User: The target is a bacterial flavodoxin-like domain-containing protein.

Target sequence: MAKELVLYFSVYGTSKIVAEEIAKQTGADIREIEPVIPYDSNRDHYNALTRLAKKEHDEDQRPAIKNRIDITAYDRIYLGYSMWWYTFPMIIYTLFEQYDFSGKTIIPFNTHMCSKDGGTYKTIRELAPGQGCSKVCPSQCETRRTIPRRQ

Starting nanobody, numbered sequentially like the target: QVQLVESGGGSVQAGGSLRLSCVASGDIRSLNARGWFRQAPGKEREGVAALLALDGYPYYADSVKGRFTVSLDNAKNTVYLQMNSLKPEDTALYYCAASTSDDDDYLSVSRYNYWGQGTQVTVSA

Predicted starting complex, target first:
């Protein structure tokens, strides 16, 4: 039987809400990607996070992942993230550099406004070549994005 | 250095729908917010919706919440405004705007330094 994992990164909880719903519906295990240096989750400090995220992107940084994530047992991975500066957060690059996704199906979900993935699905294919993915652009983005983000 | 071009305006009866589009070109990687504004005859330009570069959170004026949806197609550098349940008071010239400012007021005109030419939306009773 294929084992499934929901793997997500979330600062404000939007991707967490979607990740939890996917795990509930699929029975998949769920893991958060936890940074060594936590991001400030206070929405009143939004502009500071925006500047930090831009710096990470412009400098091509690899923020460190604090927790050990064992993906070897899973055949299918739902990968959740929000959009940071028109792409996924740089910690997702760290994830793809530290773990071998060869032979696994990756189903990305993002909290981007449901019309497009921002090119991140193409980037995931480039970073994890040889992926078997039946649906790189999952049709669930509208449902996941209607879960309350601020309530 | 950023050019914004709106389209999709038109005339519709109350209760109808329209979708506005805004294509961006130029140095778009510097933009931390994209927004929609409107100006009715004899009124000041007011913020309608904004979409942020971080976390993708939309902001809406109270008058349009639940009726309008802003979205982004990043591959086409296009921001959309889906306008549903239109009312005559939504009649205005609609502008796409973009910002490089760190100001927290994402619906303030003064935050935005790039503007399109506007597209007319007319909602008849």
């Amino acid at each position: 039987m294929a084992k499934e994992l929901v793997l997500y990164f979330s600062v404000y909880g939007t991707s967490k809400i979607v990740a939890e719903e996917i795990a509930k519906q699929t029975g998949a295990d769920i893991r958060e990607i936890e940074p060594v240096i936590p991001y400030d989750s206070n929405r009143d400090h939004y502009n500071a996070l925006t500047r930090l995220a831009k710096k990470e992107h412009d400098e091509d940084q690899r923020p460190a992942i604090k927790n050990r994530i064992d993906i070897t047992a899973y055949d299918r991975i739902y990968l959740g993230y929000s959009m940071w500066w028109y792409t996924f957060p740089m910690i997702i690059y760290t994830l793809f550099e530290q773990y071998d996704f060869s032979g696994k199906t990756i189903i990305p979900f993002n909290t981007h406004m449901c019309s497009k993935d921002g090119g991140t699905y193409k980037t995931i294919r480039e970073l994890a070549p040889g992926q078997g993915c039946s649906k790189v652009c999952p049709s669930q983005c509208e449902t996941r994005r209607t879960i309350p983000r601020r309530q | 250095q950023v050019q914004l071009v709106e389209s999709g305006g038109g005339s519709v009866q109350a209760g109808g729908s329209l979708r506005l589009s805004c294509v961006a070109s130029g140095d778009i990687r510097s933009l931390n917010a994209r927004g929609w504004f409107r100006q009715a005859p004899g009124k000041e330009r007011e913020g309608v919706a904004a979409l942020l570069a971080l976390d993708g959170y939309p902001y809406y004026a109270d008058s349009v919440k639940g009726r309008f949806t802003v979205s982004l197609d990043n591959a086409k550098n296009t921001v959309y405004l889906q306008m549903n349940s239109l009312k005559p008071e939504d009649t205005a010239l609609y502008y796409c705007a973009a910002s490089t400012s760190d100001d927290d007021d994402y619906l303030s005109v003064s935050r935005y330094n790039y503007w399109g030419q506007g597209t007319q939306v007319t909602v008849s009773a």

Expert: All structures and binding effects here are computed estimates that experiments would have to confirm.

User: True or false: the nanobody's Leu52Trp/Tyr57Trp variant would outperform the starting design.

Expert: False, it is predicted to bind far worse. In the binder's CDR2 loop, Leu52 rests against target Tyr46 and Tyr57 against target Arg43. Two bulky indole rings may crowd this surface, but the variant has no reliable placement to confirm that. The start remains the working design.

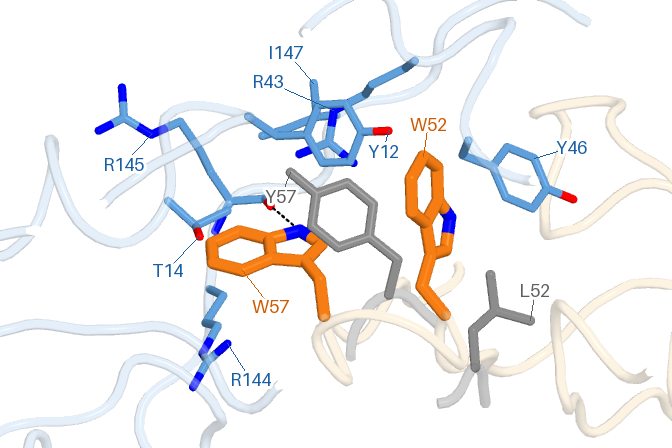
Leu52Trp/Tyr57Trp near target Arg43 and Tyr46, with old side chains gray, new ones orange and target residues blue. These views use one predicted model apiece and draw its polar contacts as dashes; some don't hold up in repeat predictions, and the text doesn't count them.

User: Could Leu52Pro/Asp55Tyr cost the binder some of its grip?

Expert: Yes, the predicted grip loosens, and the binding position becomes uncertain. Binder Asp55 hydrogen-bonds to target Ser82 and pairs backbones with target Met83. Tyrosine may be too large there, while proline could distort CDR2 where it meets target Tyr46.

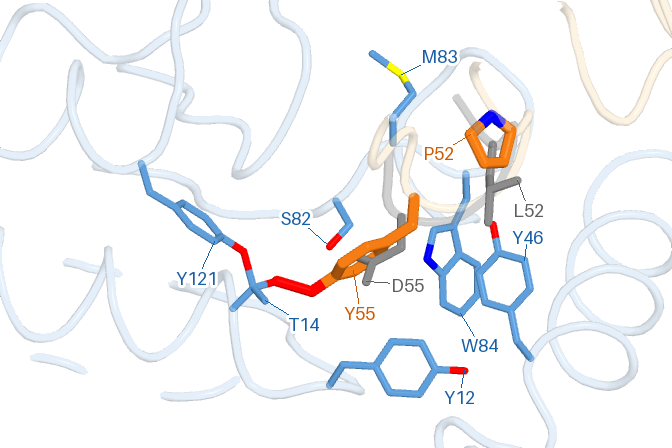
Leu52Pro/Asp55Tyr beside target Tyr46, Ser82 and Met83.

User: How does Leu54Glu/Asp102Arg alter recognition of the target?

Expert: Predicted recognition worsens sharply, with no dependable pose. Binder Leu54 nestles among target Tyr46, Leu49, Thr50 and Trp84, a largely hydrophobic site where burying a charge should be costly. In CDR3, Asp102 forms a salt bridge with target Arg51, which arginine would repel. Either mutation could be responsible.

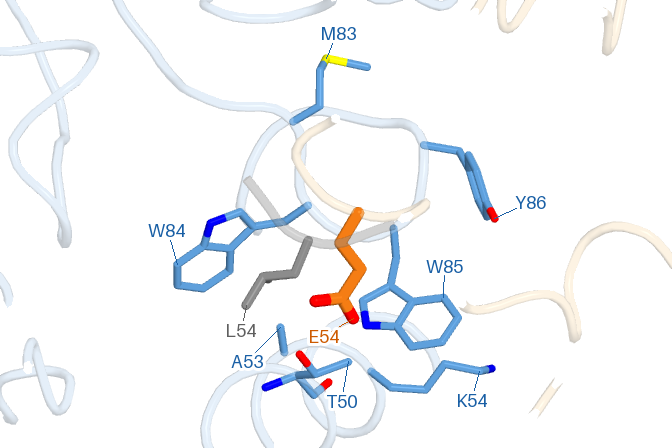
Leu54Glu overlaid on the earlier design's pose, near target Thr50 and Trp84.

User: True or false: Arg29Gly/Asp104Arg would beat the working design.

Expert: False, the two are predicted to roughly tie, so the working design stays. In CDR1, Gly29 replaces glancing contacts with a backbone hydrogen bond to target Lys54. Arg104 trades a hydrogen bond to target Asn47 for a salt bridge with target Asp44, and binder Tyr106 also loses its bond to Asn47. Gains and losses appear to cancel.

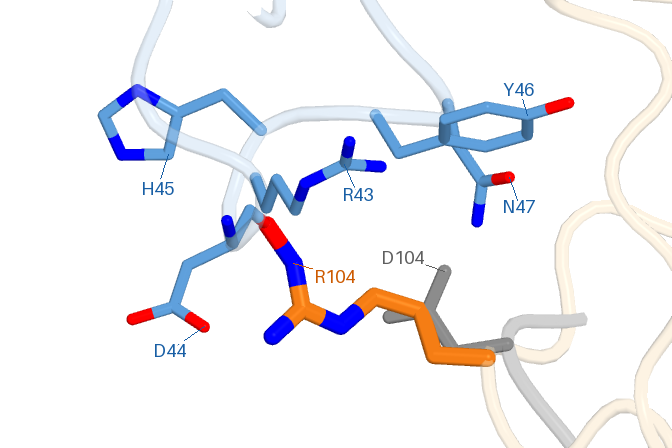
Asp104Arg beside target Asp44 and Asn47.

User: Could Ile28Pro/Leu52Phe/Ala53Gly/Tyr59Ile weaken the hold?

Expert: Yes, the modelled hold is much weaker. Binder Ala53 lies against target Trp85 and Tyr86 and pairs backbones with Trp85, so glycine might remove packing and slacken the loop. Binder Leu52 meets target Tyr46, while Ile28 and Tyr59 contribute little contact. Without a trustworthy pose, the cause stays open.

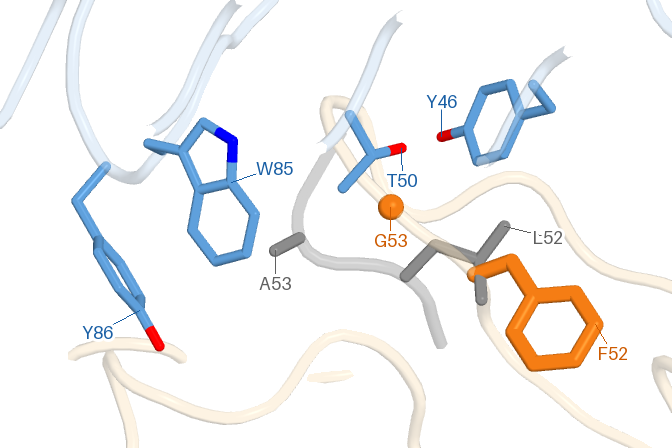
Leu52Phe and Ala53Gly with target Tyr46, Trp85 and Tyr86.

User: What does Leu51Ile/Asp55Leu do to recognition?

Expert: It worsens in the prediction, and the placement is unclear. Binder Leu51 only grazes target Met113, but leucine at 55 cannot make aspartate's side-chain hydrogen bond to target Ser82. Losing that polar anchor is a plausible cause.

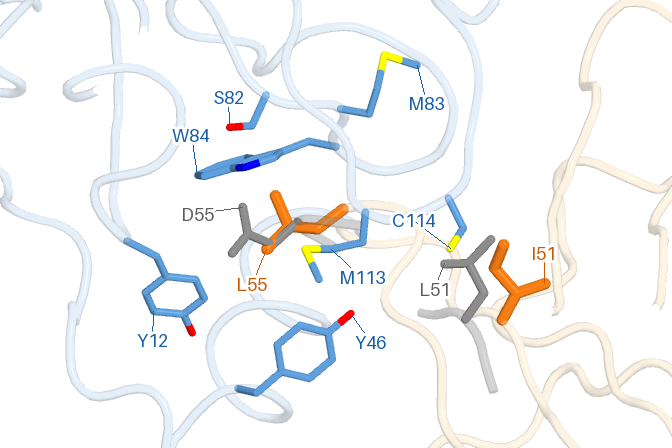
Leu51Ile/Asp55Leu near target Ser82, Met83 and Met113.

User: True or false: Ala53Met/Tyr59Glu/Asp102Glu/Asp103Tyr would bind better.

Expert: False, it is expected to fall far behind, with no settled pose. Methionine may not fit where binder Ala53 meets target Trp85 and Tyr86. Glu102 keeps the charge that suits target Arg51 but changes its reach, and binder positions 59 and 103 had little contact to lose.

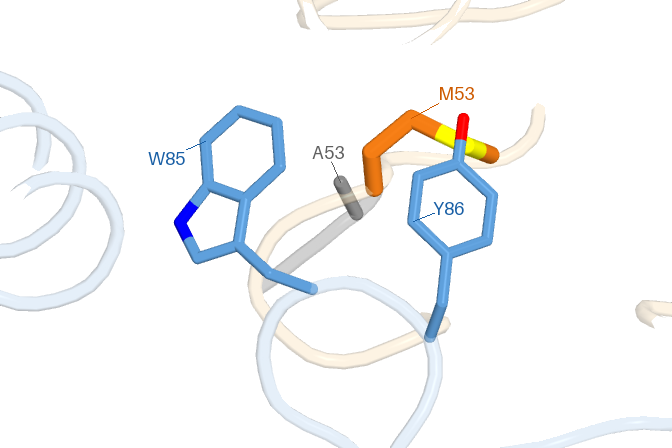
Ala53Met beside target Trp85 and Tyr86.

User: Could Arg34Met/Leu54Ile/Tyr57Met/Tyr106Lys loosen the grip?

Expert: Yes, greatly, according to the prediction, which cannot place this variant reliably. Isoleucine branches closer to the backbone than leucine and may fit poorly by target Leu49 and Trp84. Lys106 removes a ring lying against target Tyr46, Met57 replaces the one by target Arg43, and binder Arg34 only skimmed target Tyr86. No mutation can be singled out.

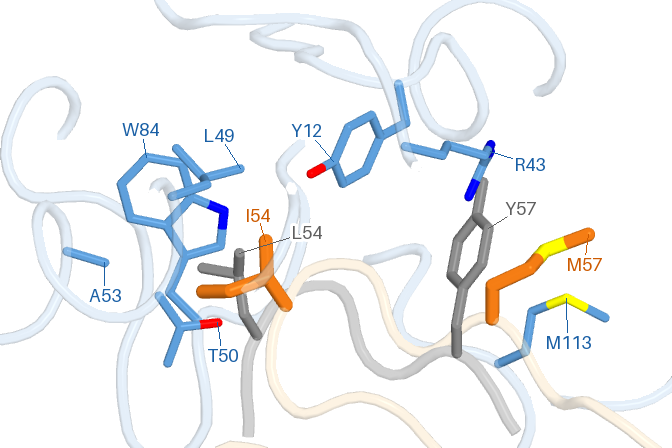
Leu54Ile and Tyr57Met near target Arg43, Leu49 and Trp84.

User: How does Asn32Met/Ala53Leu/Tyr57Asp/Asp102Thr affect recognition?

Expert: Computed recognition is far poorer, and the pose is unresolved. Binder Asn32 and Ala53 both touch target Trp85, so enlarging them may crowd it. Thr102 cannot form the salt bridge with target Arg51, and any attraction between Asp57 and target Arg43 seems insufficient to compensate.

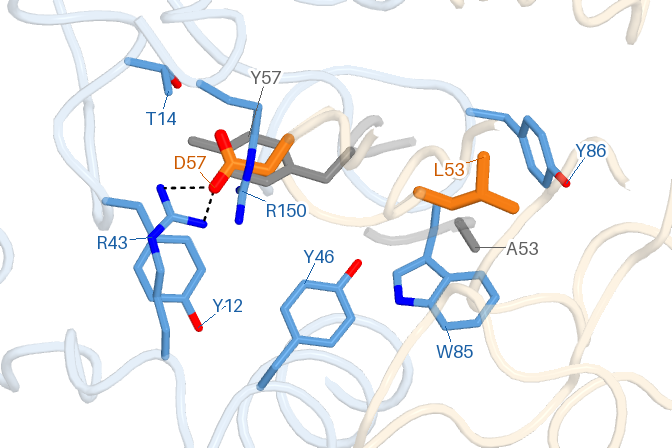
Ala53Leu and Tyr57Asp with target Arg43, Trp85 and Tyr86.

User: True or false: Arg34Gly/Tyr57Leu would outperform the working design.

Expert: False, it is predicted to do far worse, with no clear binding position. Binder Tyr57 leans on target Arg43 and Arg34 merely brushes target Tyr86, which hardly explains such a drop. Arg34 might help support the binder's own loops.

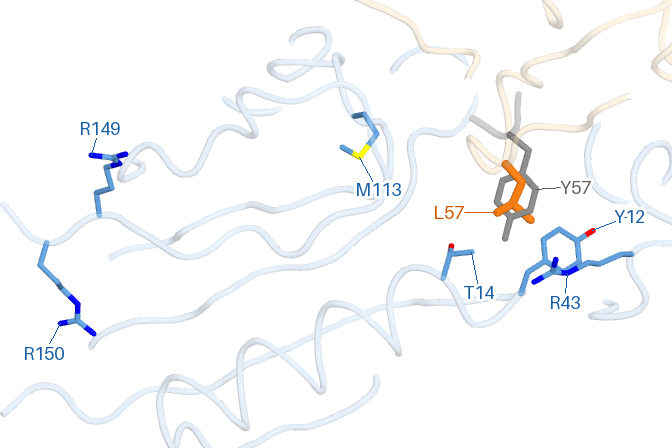
Tyr57Leu near target Arg43 and Met113.

User: Could Tyr57Gly/Pro58Arg cost some grip?

Expert: No, the predicted grip stays about as before, and the starting sequence is kept. Gly57 gives up the contact with target Arg43, while position 58 swaps packing against target Met113 for a hydrogen bond to the backbone of target Cys141. The binder shifts, and its Asp102 settles against target Arg51. Tyr57 therefore looks dispensable, at least in this combination.

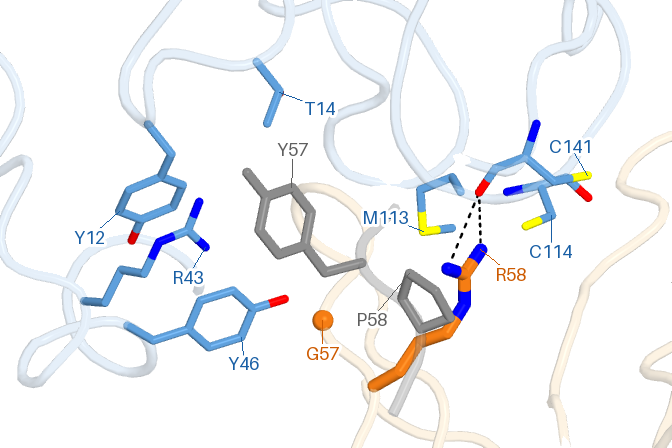
Tyr57Gly/Pro58Arg with target Arg43, Met113 and Cys141.

User: How does Asp55Glu/Tyr106Arg change recognition?

Expert: Predicted recognition improves greatly, and this becomes the working design. Binder Glu55 keeps the bonds to target Ser82 and Met83, adds a hydrogen bond to target Trp84, and lies against Trp84 and Tyr12. Its extra methylene seems to extend the reach while preserving the carboxylate that tyrosine and leucine lacked. Arg106 only brushes target Tyr46 and Asn47, which Tyr106 engaged. The contacts point to Glu55, though it is never tried alone.

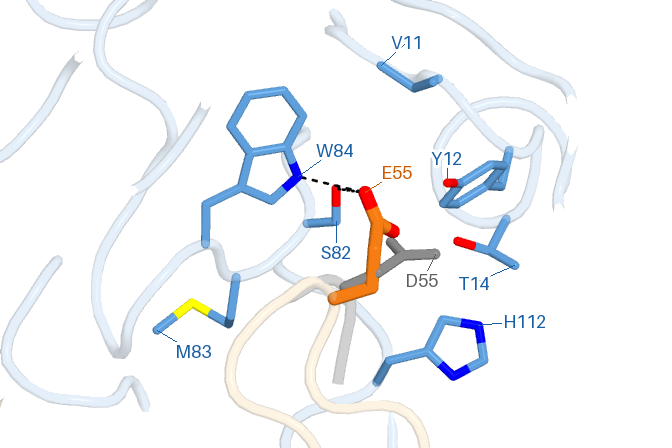
Asp55Glu among target Tyr12, Ser82, Met83 and Trp84.

User: True or false: Leu31Gly/Asn32Asp/Leu54Val/Asp102Ser would improve on this working design.

Expert: False, its predicted binding is far weaker. Gly31 keeps the backbone bond to target Tyr86, and Asp32 still touches target Trp85. Val54 retains leucine's neighbours and adds Trp85, but may fill the site less well. Ser102 loses the salt bridge to target Arg51, although binder Asp103 takes it over. Binder Glu55 also loses its packing against target Trp84, and Asp104 its bond to target Asn47, so the damage may be spread out.

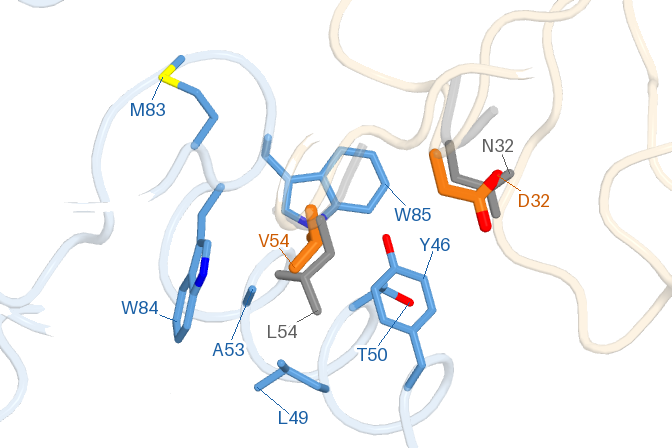
Asn32Asp and Leu54Val near target Leu49, Trp84 and Trp85.

User: Could Arg29Tyr/Asn32Tyr/Leu52Phe/Tyr57Met weaken the grip?

Expert: No, the modelled grip tightens, and all four carry forward. Tyr29 turns fleeting contacts into packing against target Tyr86. Tyr32 covers target Thr50 and Lys54 as well as Trp85. Phe52 stays against target Tyr46, and flexible Met57 meets target Tyr46 and Met113, where tyrosine had come to make only light contacts. Broader hydrophobic coverage probably helps. Phe52 and Met57 each appeared in a poorer variant earlier, so the accompanying residues evidently matter.

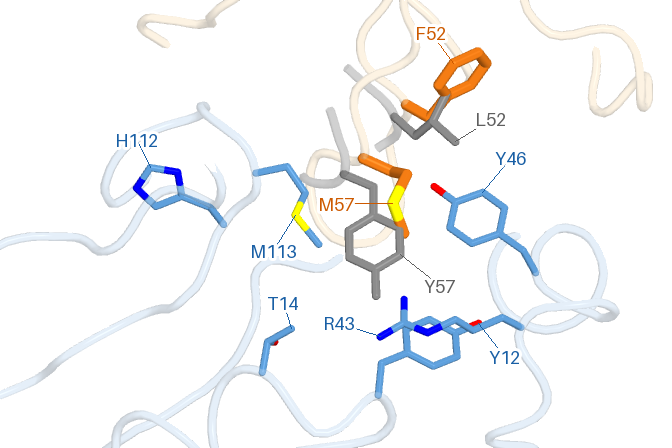
Leu52Phe and Tyr57Met beside target Tyr46 and Met113.

User: How does Tyr29Phe/Phe52Leu/Gly56Ile/Asp104Gln alter recognition?

Expert: It is predicted to worsen severely. Phe29 leaves target Tyr86 for Lys54 and His57, Leu52 still meets target Tyr46, and Gln104 loses the hydrogen bond to target Asn47. Ile56 presses against target Tyr12 and Tyr46, where glycine took up almost no room. The pose shifts, and binder Glu55 loses its bonds to target Ser82 and Trp84. The added bulk at 56 may be dislodging its neighbour.

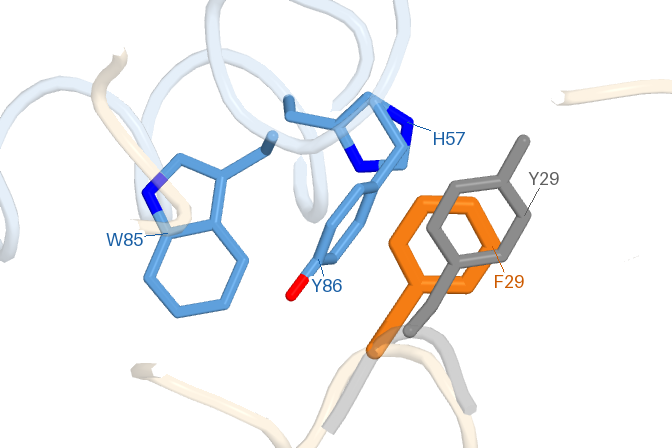
Tyr29Phe with target His57, Trp85 and Tyr86.

User: True or false: Pro58Lys/Ser99Arg/Ser108Thr/Asn113Asp would outperform the working design.

Expert: True, it is predicted to bind better and becomes the working design. None of the new residues touches the target steadily, and Lys58 gives up proline's contact with target Met113. Elsewhere, binder Glu55 gains a backbone bond to target His112, Arg106 bonds to target Asn47, and framework Asn74 leans on target Tyr86. Binder Ser71 loses contact with target Cys114, and Asp102 its backbone bond to Asn47. The benefit may come indirectly through loop shape, but the contacts do not settle it.

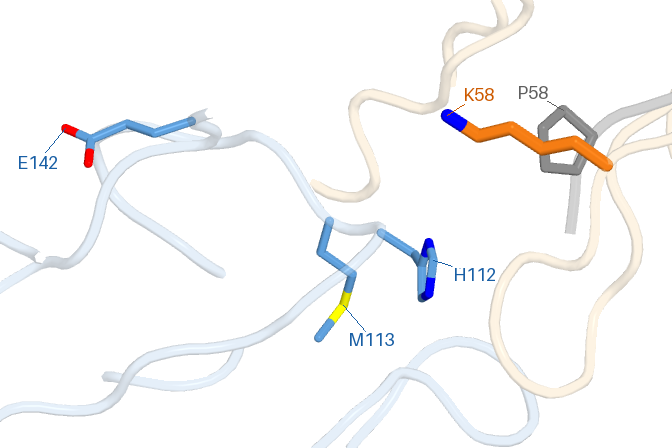
Pro58Lys near target His112, Met113 and Glu142.

User: Which design comes out best?

Expert: The one combining the mutations of rounds 12, 14 and 16. It is predicted to bind far better than the start, with a confidently modelled interface.

Final sequence: QVQLVESGGGSVQAGGSLRLSCVASGDIYSLYARGWFRQAPGKEREGVAALFALEGMKYYADSVKGRFTVSLDNAKNTVYLQMNSLKPEDTALYYCAARTSDDDDRLTVSRYDYWGQGTQVTVSA

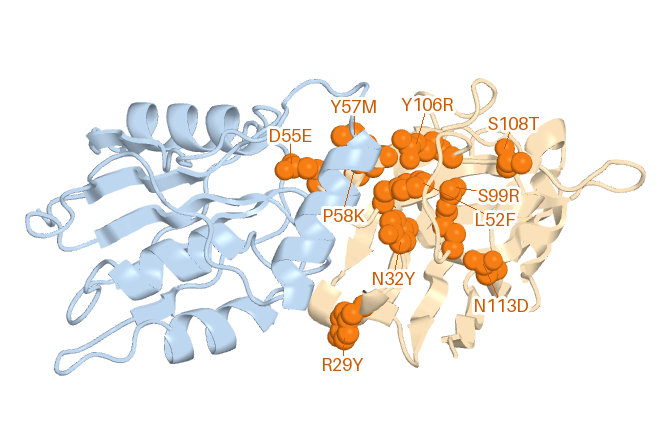
The whole final complex, with the target pale blue, the binder pale orange and side chains that differ from the start as orange spheres.

User: What does this target want from a binder?

Expert: The predictions favor an interface centred on CDR2. That means small Ala53 against target Trp85 and Tyr86, Leu54 among target Tyr46, Leu49, Thr50 and Trp84, and Glu55 reaching target Ser82 and Trp84, with glycine beside it at 56. Backbone hydrogen bonds from binder positions 53 to 55 hold this stretch in place.

Around it, they favor aromatic and hydrophobic cover: binder Tyr29 on target Tyr86, Tyr32 over target Thr50, Lys54 and Trp85, and Phe52 and Met57 against target Tyr46. Binder Leu31 and framework Leu72 and Asn74 also engage Tyr86. CDR3 supplies a polar edge, with Asp102 facing target Arg51, and Asp104 and Arg106 bonding to target Asn47.

They disfavor variants that resize Ala53, replace Leu54, Asp102 or Arg34, remove the carboxylate at 55, or add bulk at 56. Every round changes several residues together, so each preference is an inference from combinations.